# Nanobody edits against a bacterial biotin-requiring enzyme

Target, a bacterial biotin-requiring enzyme (possibly a single domain): MIDVVMPQLGEDIAEATVSQWLVRVGDAVVKDQPLLEVETSKADVEIPSPTNGVVEAIVAAVGATVAKGDLLCRIDETRTG

Starting nanobody (VHH): EVQLVESGGGVVQPGGSLRLSCAASGFTLSDSAMYWYRQAAGIERELIASIYRSGTTRYVDSVKGRFTISRDNSENTMYLQMNSLRAEDTGLYYCAKGLRLAGATGRPRPGDPYWGQGTLVTVSS

Computed backbone of the complex, before any changes:
């Protein structure tokens, strides 16, 4: 089980708002596939999966404010869909 | 220097098909997220299709099932196959390269680098 956390996007981007999930619980995903879109003061940003697997849980809801290190979702890397 | 050159636009009747091309130079196309946008008169550029480093594709609902984004890495070229065209598909079509951010991809804004010049698609009878 891999925790996908909000990465540091730049030193002057402290937080972002989850604007859209691009996957659902139960979806198969591959490494570098975008999982969600977040909106920052500087850009719309797509957050990629760090691994192949199946989306186990979505934790950060659309509209939530997320900061570096906040849990976004969980991926079961032992499954391939 | 990064360059993107679109081609393949034209005039087509409703229900027709077109294939757009985006020839890339100055970078390896498969190493970046790549996008197709369109701009109708009086509207901001609209993202319509994406292809990611992984090969995963995404489409907006209005084109899903009708448009197919693809790439030919040996030609360093991205394509948009447009089928079942409608009048509302009329617009200027741009390809764009994603911006690399730490741990993520930033989608380009109109003032950012790495846009093509656009190719015009007109759907009319």
């Amino acid at each position: 089980m891999i925790d996908v956390v909000m990465p540091q996007l730049g030193e002057d981007i402290a937080e972002a708002t989850v604007s859209q999930w691009l996957v659902r619980v139960g979806d198969a995903v591959v490494k570098d596939q975008p999982l969600l879109e977040v909106e920052t003061s500087k850009a719309d940003v797509e957050i990629p999966s760090p691994t192949n697997g199946v989306v186990e849980a979505i934790v950060a809801a659309v509209g939530a404010t997320v900061a570096k290190g906040d849990l976004l979702c969980r991926i079961d890397e032992t499954r391939t869909g | 220097e990064v360059q993107l050159v679109e081609s393949g636009g034209g005039v087509v009747q409703p229900g027709g098909s077109l294939r757009l091309s985006c020839a890339a130079s100055g970078f390896t196309l498969s190493d970046s997220a790549m996008y197709w946008y369109r701009q109708a008169a009086g509207i901001e550029r609209e993202l319509i299709a994406s292809i990611y480093r992984s090969g995963t594709t995404r489409y907006v609902d209005s084109v899903k099932g009708r448009f197919t984004i693809s790439r030919d890495n040996s030609e360093n070229t991205m394509y948009l196959q447009m089928n079942s065209l409608r009048a509302e598909d009329t617009g200027l079509y741009y390809c764009a390269k994603g911006l690399r951010l730490a741990g993520a991809t930033g989608r380009p804004r109109p003032g950012d680098p790495y846009w093509g010049q656009g190719t015009l698609v007109t759907v009319s009878s």

The site combined the target's strand residues E37 and D44 to P48 with nearby loops. At the start, the binder's CDR1 and CDR2 met at target E46, CDR2 also reached target L22 and D32 to P34, and CDR3 ran along the strand. Numbering is sequential along each chain and follows no antibody scheme.

All structures and binding outcomes here were computed, and none was measured. Each candidate was made from the best design so far, called the reference, and compared with it.

## R107→H

Binder R107, in CDR3, formed salt bridges with target E37 and D44, paired its backbone with D44 and lay against E46. In the R107→H candidate, predicted recognition of the target was poorer than in the reference. No reliable pose emerged. Histidine, shorter and mostly neutral, probably served this acidic patch less well.

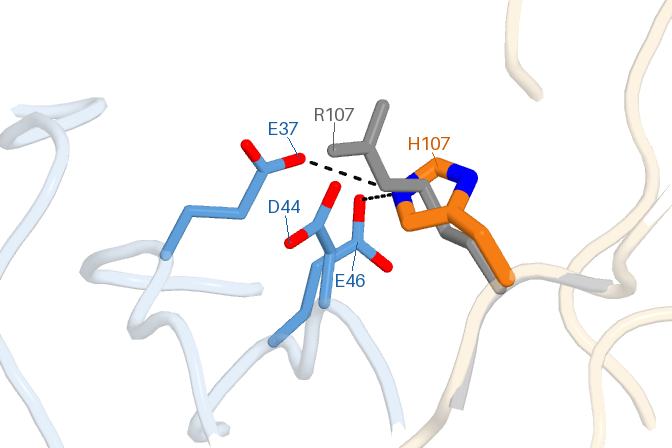
R107→H beside target E37, D44 and E46, with the old side chain gray, the new one orange and target residues blue. Dashes in these pictures mark polar contacts in a single prediction; the description keeps to bonds found in a majority of the models.

## Y52→K/G103→W

In CDR2, Y52 rested on target P34 and E46 and hydrogen-bonded to E46, while G103 in CDR3 grazed target P7 and P48. The predicted effect of the pair was weaker binding. The model could not place this candidate with confidence, and either the lost ring or the added bulk may have been responsible.

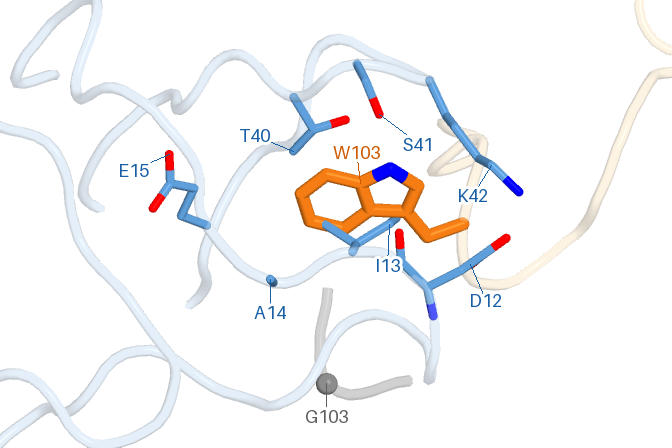
G103→W, laid onto the reference pose, with target D12 to E15 and T40 to K42.

## Y52→I/G103→F

This candidate also replaced the tyrosine on target P34 and E46 and the glycine near target P7 and P48. With both edits applied, modelled binding was reduced. The pose was uncertain. Isoleucine cannot supply tyrosine's hydrogen bond, but its effect could not be separated from that of the phenylalanine.

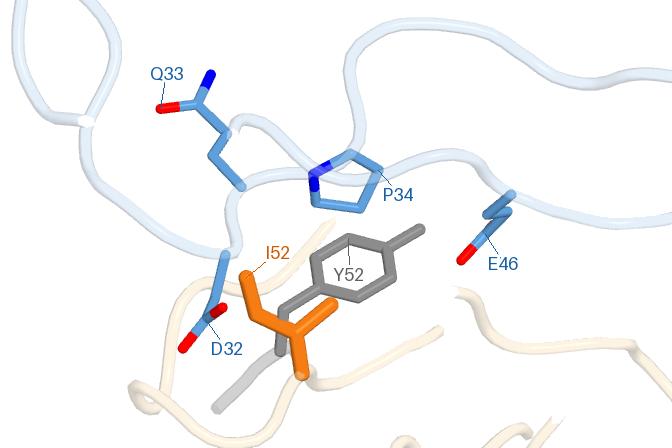
Y52→I with target D32, Q33, P34 and E46.

## R58→S

R58, in CDR2, leaned on target L22 and hydrogen-bonded to its backbone. With serine there, computed recognition fell below that of the reference. No dependable pose was found, but serine was plausibly too short to cover the leucine.

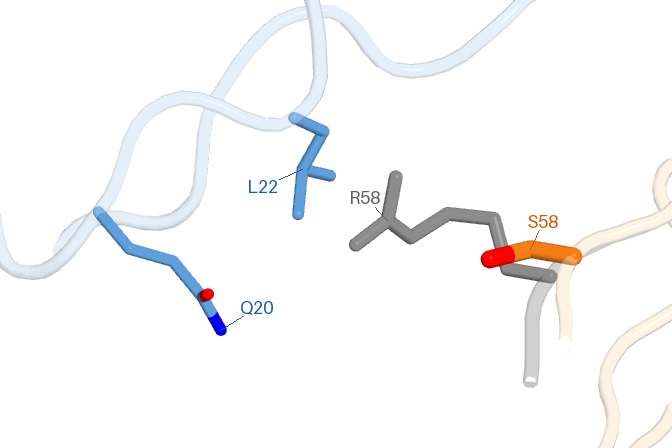
R58→S with target Q20 and L22.

## A104→D

A104, in CDR3, made glancing contact with target L9 and V45 to P48. The expected effect of A104→D was weaker binding. The new contacts were unresolved. A carboxylate would probably sit badly among these mostly nonpolar residues and next to the like-charged target E46.

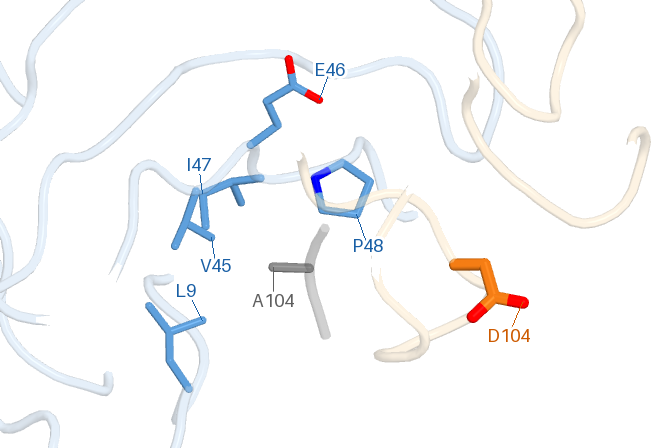
A104→D, laid onto the reference pose, with target L9 and V45 to P48.

## T105→G

T105, in CDR3, shared a backbone-to-backbone hydrogen bond with target E46. With T105→G applied, predicted binding was reduced, and the model settled on no clear pose. Glycine can make the same bond, so the cost may have come from losing a β-branched side chain that favors an extended backbone.

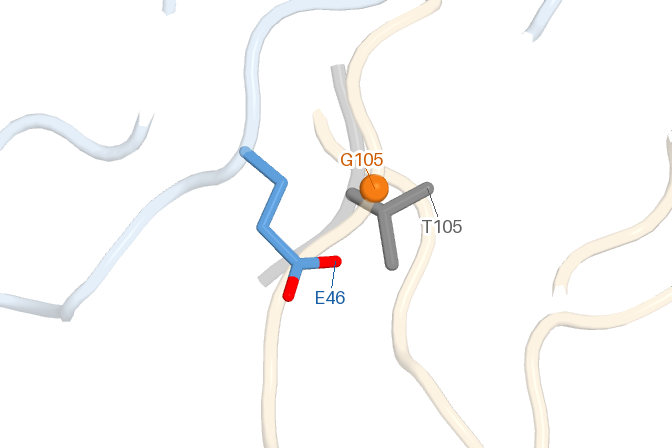
T105→G with target E46.

## A102→T/R107→H

In CDR3, A102 brushed target Q8 and L9, and R107 bridged target E37 and D44. This candidate was predicted to recognize the target less well than the reference. It lacked a reliable pose. R107→H had already been unfavorable alone, so the result said little about threonine.

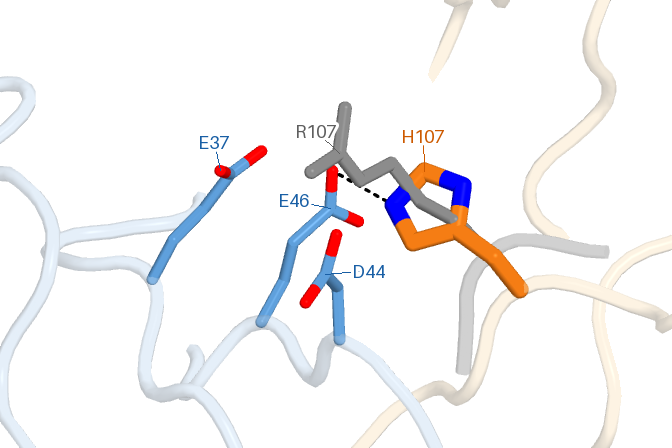
R107→H with target E37, D44 and E46.

## R100→Y/G106→Y

Of these CDR3 residues, R100 had no consistent target contact and G106 only skimmed target D44. The computed effect of the two tyrosines was stronger binding, and the candidate became the reference.

Y106 packed against target V45 and hydrogen-bonded to the backbone of target G10, while Y100 found no steady partner. Elsewhere, binder R58 lost its hydrogen bond to target L22, and binder L101 came off V45. The contacts suggested that the ring at 106 used surface a glycine could not reach, although neither edit was tested alone.

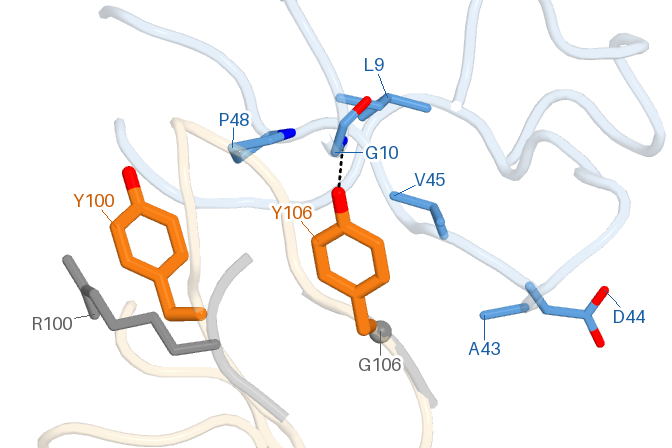
R100→Y/G106→Y with target L9, G10, A43 to V45 and P48.

## Y52→F/R53→M

Binder Y52 engaged target P34 and E46. Its neighbor R53, initially salt-bridged to target D32, now only grazed it. With these edits applied, predicted binding was greatly reduced, and no trustworthy pose remained. Removing both the hydroxyl that bonded to E46 and a positive charge near D32 probably suited this acidic surface poorly, though the share of each was unknown.

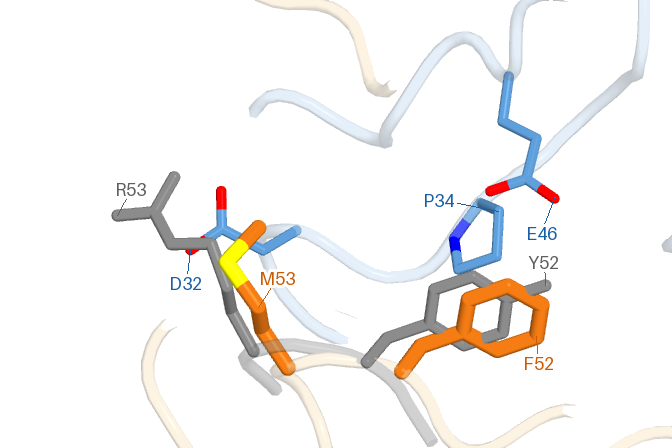
Y52→F/R53→M with target D32, P34 and E46.

## T56→L/R107→Q

T56, in CDR2, sat against target Q33, and binder R107 still engaged target E37, D44 and E46. In this candidate, modelled recognition was poorer than in the reference. Its placement was uncertain. Glutamine cannot form salt bridges, which offered one explanation, but the larger leucine may also have contributed.

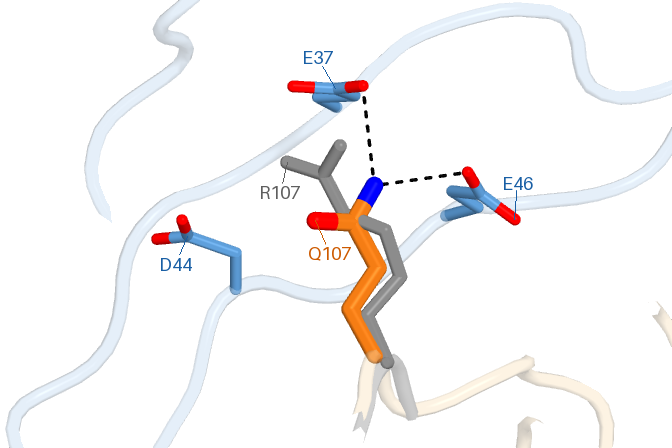
R107→Q with target E37, D44 and E46.

## A102→N

Binder A102 now lay at the fringe of target P7 and Q8. The predicted effect of A102→N was stronger binding, and the edit was carried into the reference. N102 touched target P7, Q8 and L9 only lightly, while binder R58 gained a salt bridge with target E37. The local contacts did not explain the gain, which may have been indirect.

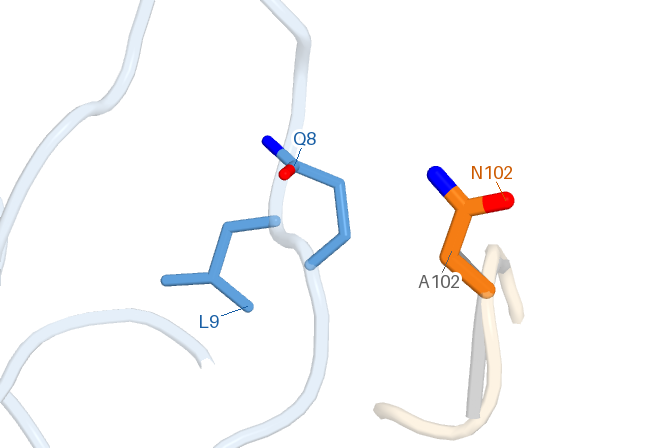
A102→N with target Q8 and L9.

## Y35→R

Y35, in CDR1, lay against target E46 and hydrogen-bonded to it. With Y35→R applied, computed binding was sharply reduced, and the binder could not be placed reliably. Although arginine complements a glutamate in charge, this position apparently depended on the shape of the ring or the placement of its hydroxyl.

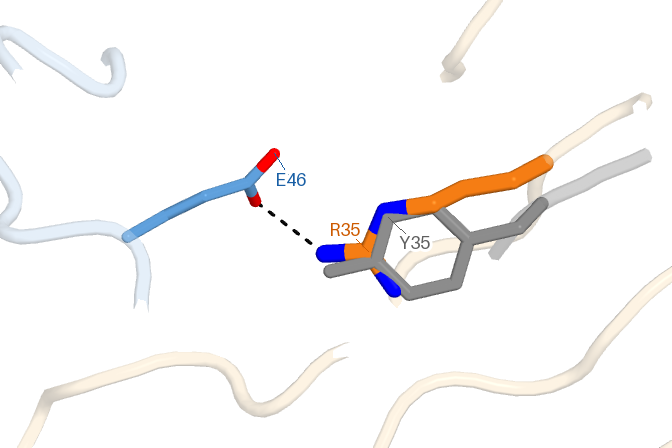
Y35→R with target E46.

## T105→K/R107→Y

Binder T105 and R107 paired with the backbone of target E46 and D44 respectively, and R107 also salt-bridged target E37 and D44. Predicted recognition was far poorer in this candidate than in the reference. No clear pose emerged. Tyrosine removed the charge at 107 and lysine removed the β-branch at 105, either of which could have loosened the pairing.

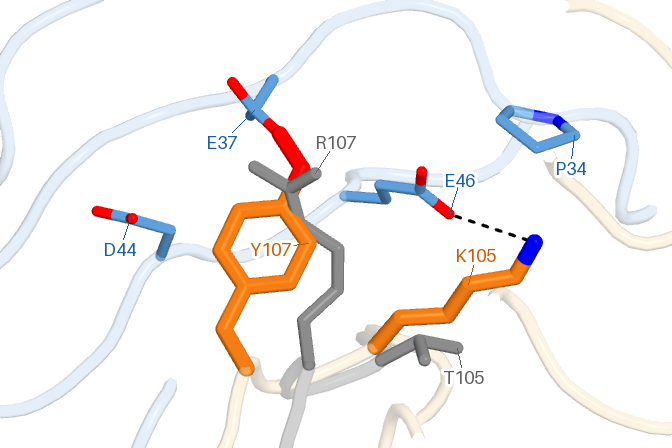
T105→K/R107→Y with target P34, E37, D44 and E46.

## N102→G

Binder N102 was in slight contact with target P7, Q8 and L9. N102→G was expected to leave binding about the same, and the reference kept asparagine. G102 still skimmed P7 and Q8. Since glycine did about as well, the earlier gain probably owed little to contacts made by the amide.

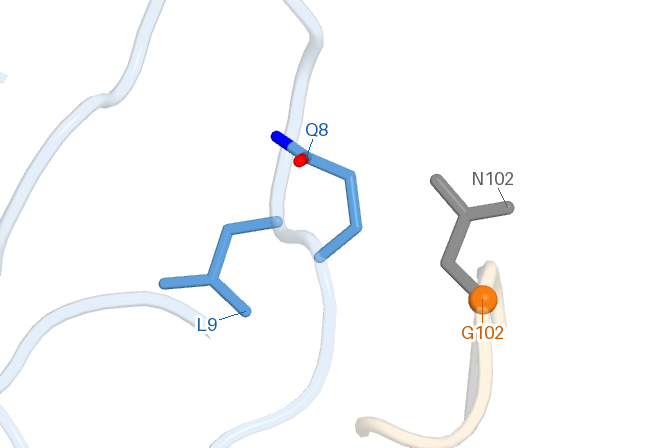
N102→G with target Q8 and L9.

## Y52→H

Binder Y52 covered target P34 and E46 and hydrogen-bonded to the latter. With Y52→H applied, predicted binding was roughly maintained, and the reference was unchanged. H52 kept the P34 packing and the E46 hydrogen bond, and binder S54 gained contact with target Q33. A flat ring bearing a hydrogen-bond donor seemed to be the useful shared feature.

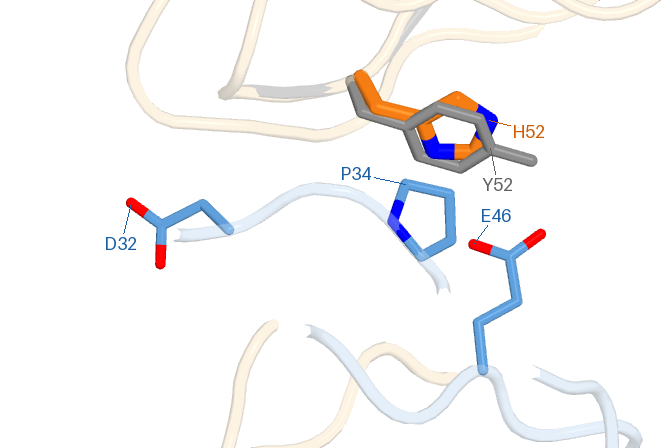
Y52→H with target D32, P34 and E46.

## Y52→K/Y106→W

These edits replaced binder Y52, on target P34 and E46, and binder Y106, which lay on target V45 and bonded to the G10 backbone. Modelled recognition was much poorer than in the reference, with no dependable pose. Lysine removed a ring and tryptophan changed the size and donor position of another, so both were possible causes.

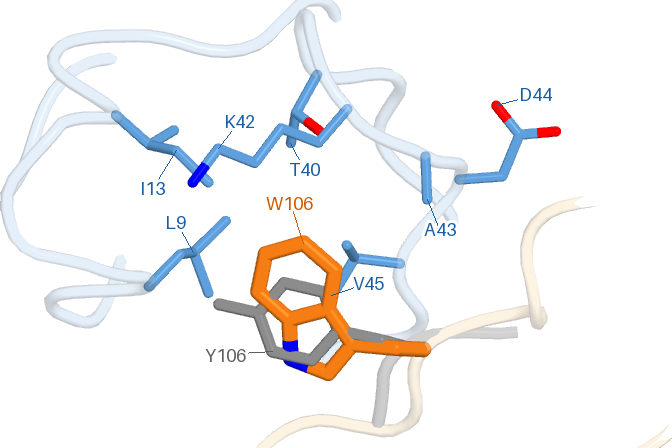
Y106→W with target L9, I13, T40 and K42 to V45.

## R58→I/T105→I

Binder R58 rested on target L22 and by now formed salt bridges with target E37 and E46. Binder T105 held its backbone bond to E46. The predicted effect of the two isoleucines was much stronger binding, and the candidate became the reference.

I58 stayed on L22, while I105 kept the backbone bond and added packing against target E46 and P48. Binder R107 exchanged its salt bridge with target D44 for one with E46. Isoleucine probably preserved threonine's β-branched shape while burying more surface, and at 58 it could cover L22 as serine presumably could not. Neither edit was isolated, so the credit belonged to the pair.

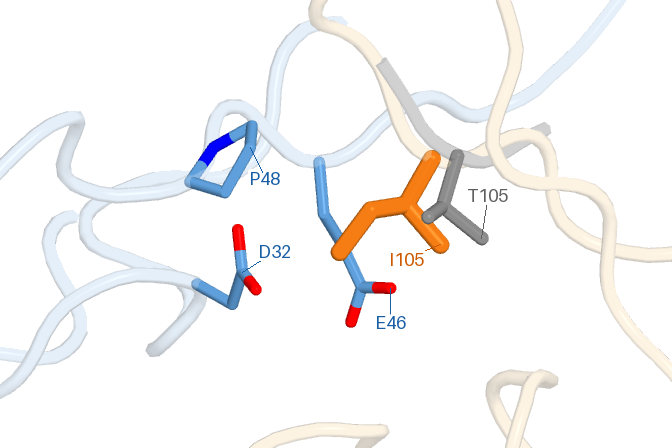
T105→I with target D32, E46 and P48.

## Y52→K

Binder Y52, still on target P34 and E46, was this time changed to lysine alone. With the edit applied, computed binding was greatly reduced.

K52 salt-bridged E46 and lay against target D32 and P34, and binder S54 gained hydrogen bonds to D32. However, binder I58 moved from target L22 to P34, and binder I105 lost its packing against E46. The new polar contacts apparently could not make up for the missing ring and the disturbed packing around it.

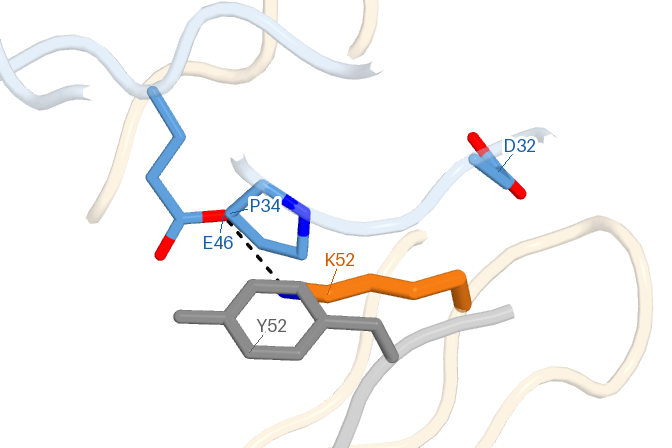
Y52→K with target D32, P34 and E46.

## A104→S

Binder A104 lightly touched target P7, L9 and V45 to P48. In the A104→S candidate, predicted recognition was poorer than in the reference. S104 had the same neighbors, but binder I105 no longer packed against P48. Together with the aspartate result, this suggested that polar groups were poorly tolerated in this largely nonpolar spot.

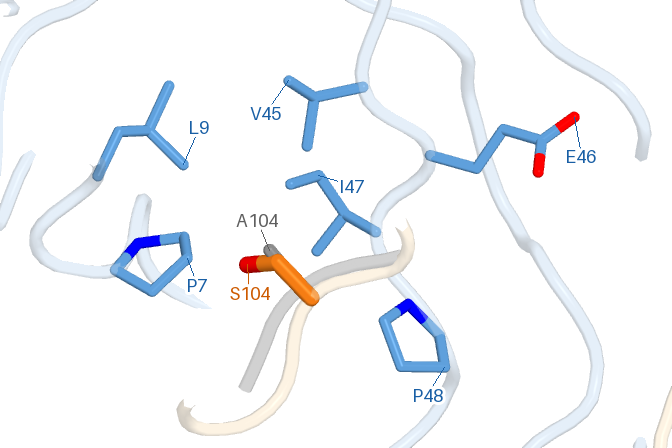
A104→S with target P7, L9 and V45 to P48.

## R58→I/R100→Y/A102→N/T105→I/G106→Y

The best design overall carried these edits and was predicted, in a confident pose, to bind far better than the start.

Final sequence: EVQLVESGGGVVQPGGSLRLSCAASGFTLSDSAMYWYRQAAGIERELIASIYRSGTTIYVDSVKGRFTISRDNSENTMYLQMNSLRAEDTGLYYCAKGLYLNGAIYRPRPGDPYWGQGTLVTVSS

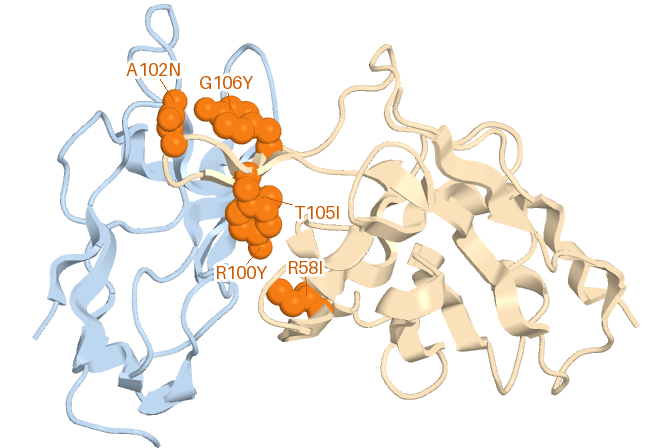
The whole final complex, with the target pale blue, the binder pale orange and the side chains that differ from the start as orange spheres.

## What the predictions favored

The predictions favored a binder that surrounded target E46 and paired with its strand. This meant tyrosine at binder position 35, a hydrogen-bonding ring (tyrosine or histidine) at 52, and arginine at 107 facing target E37, D44 and E46, with backbone bonds from 105 and 107.

Around that core they favored nonpolar packing: I58 on target L22, I105 on E46 and P48, and Y106 on V45, each introduced as part of a pair. Binder position 104 did best as alanine, while 102 accepted asparagine or glycine.

They disfavored very short residues at 58 and 105, polar ones at 104, and every candidate that replaced R107. Large aromatics at 103 were suspect, though tested only alongside edits at 52. Despite the site's acidity, trading the ring at 35 or 52 for a positive charge was predicted to weaken binding greatly.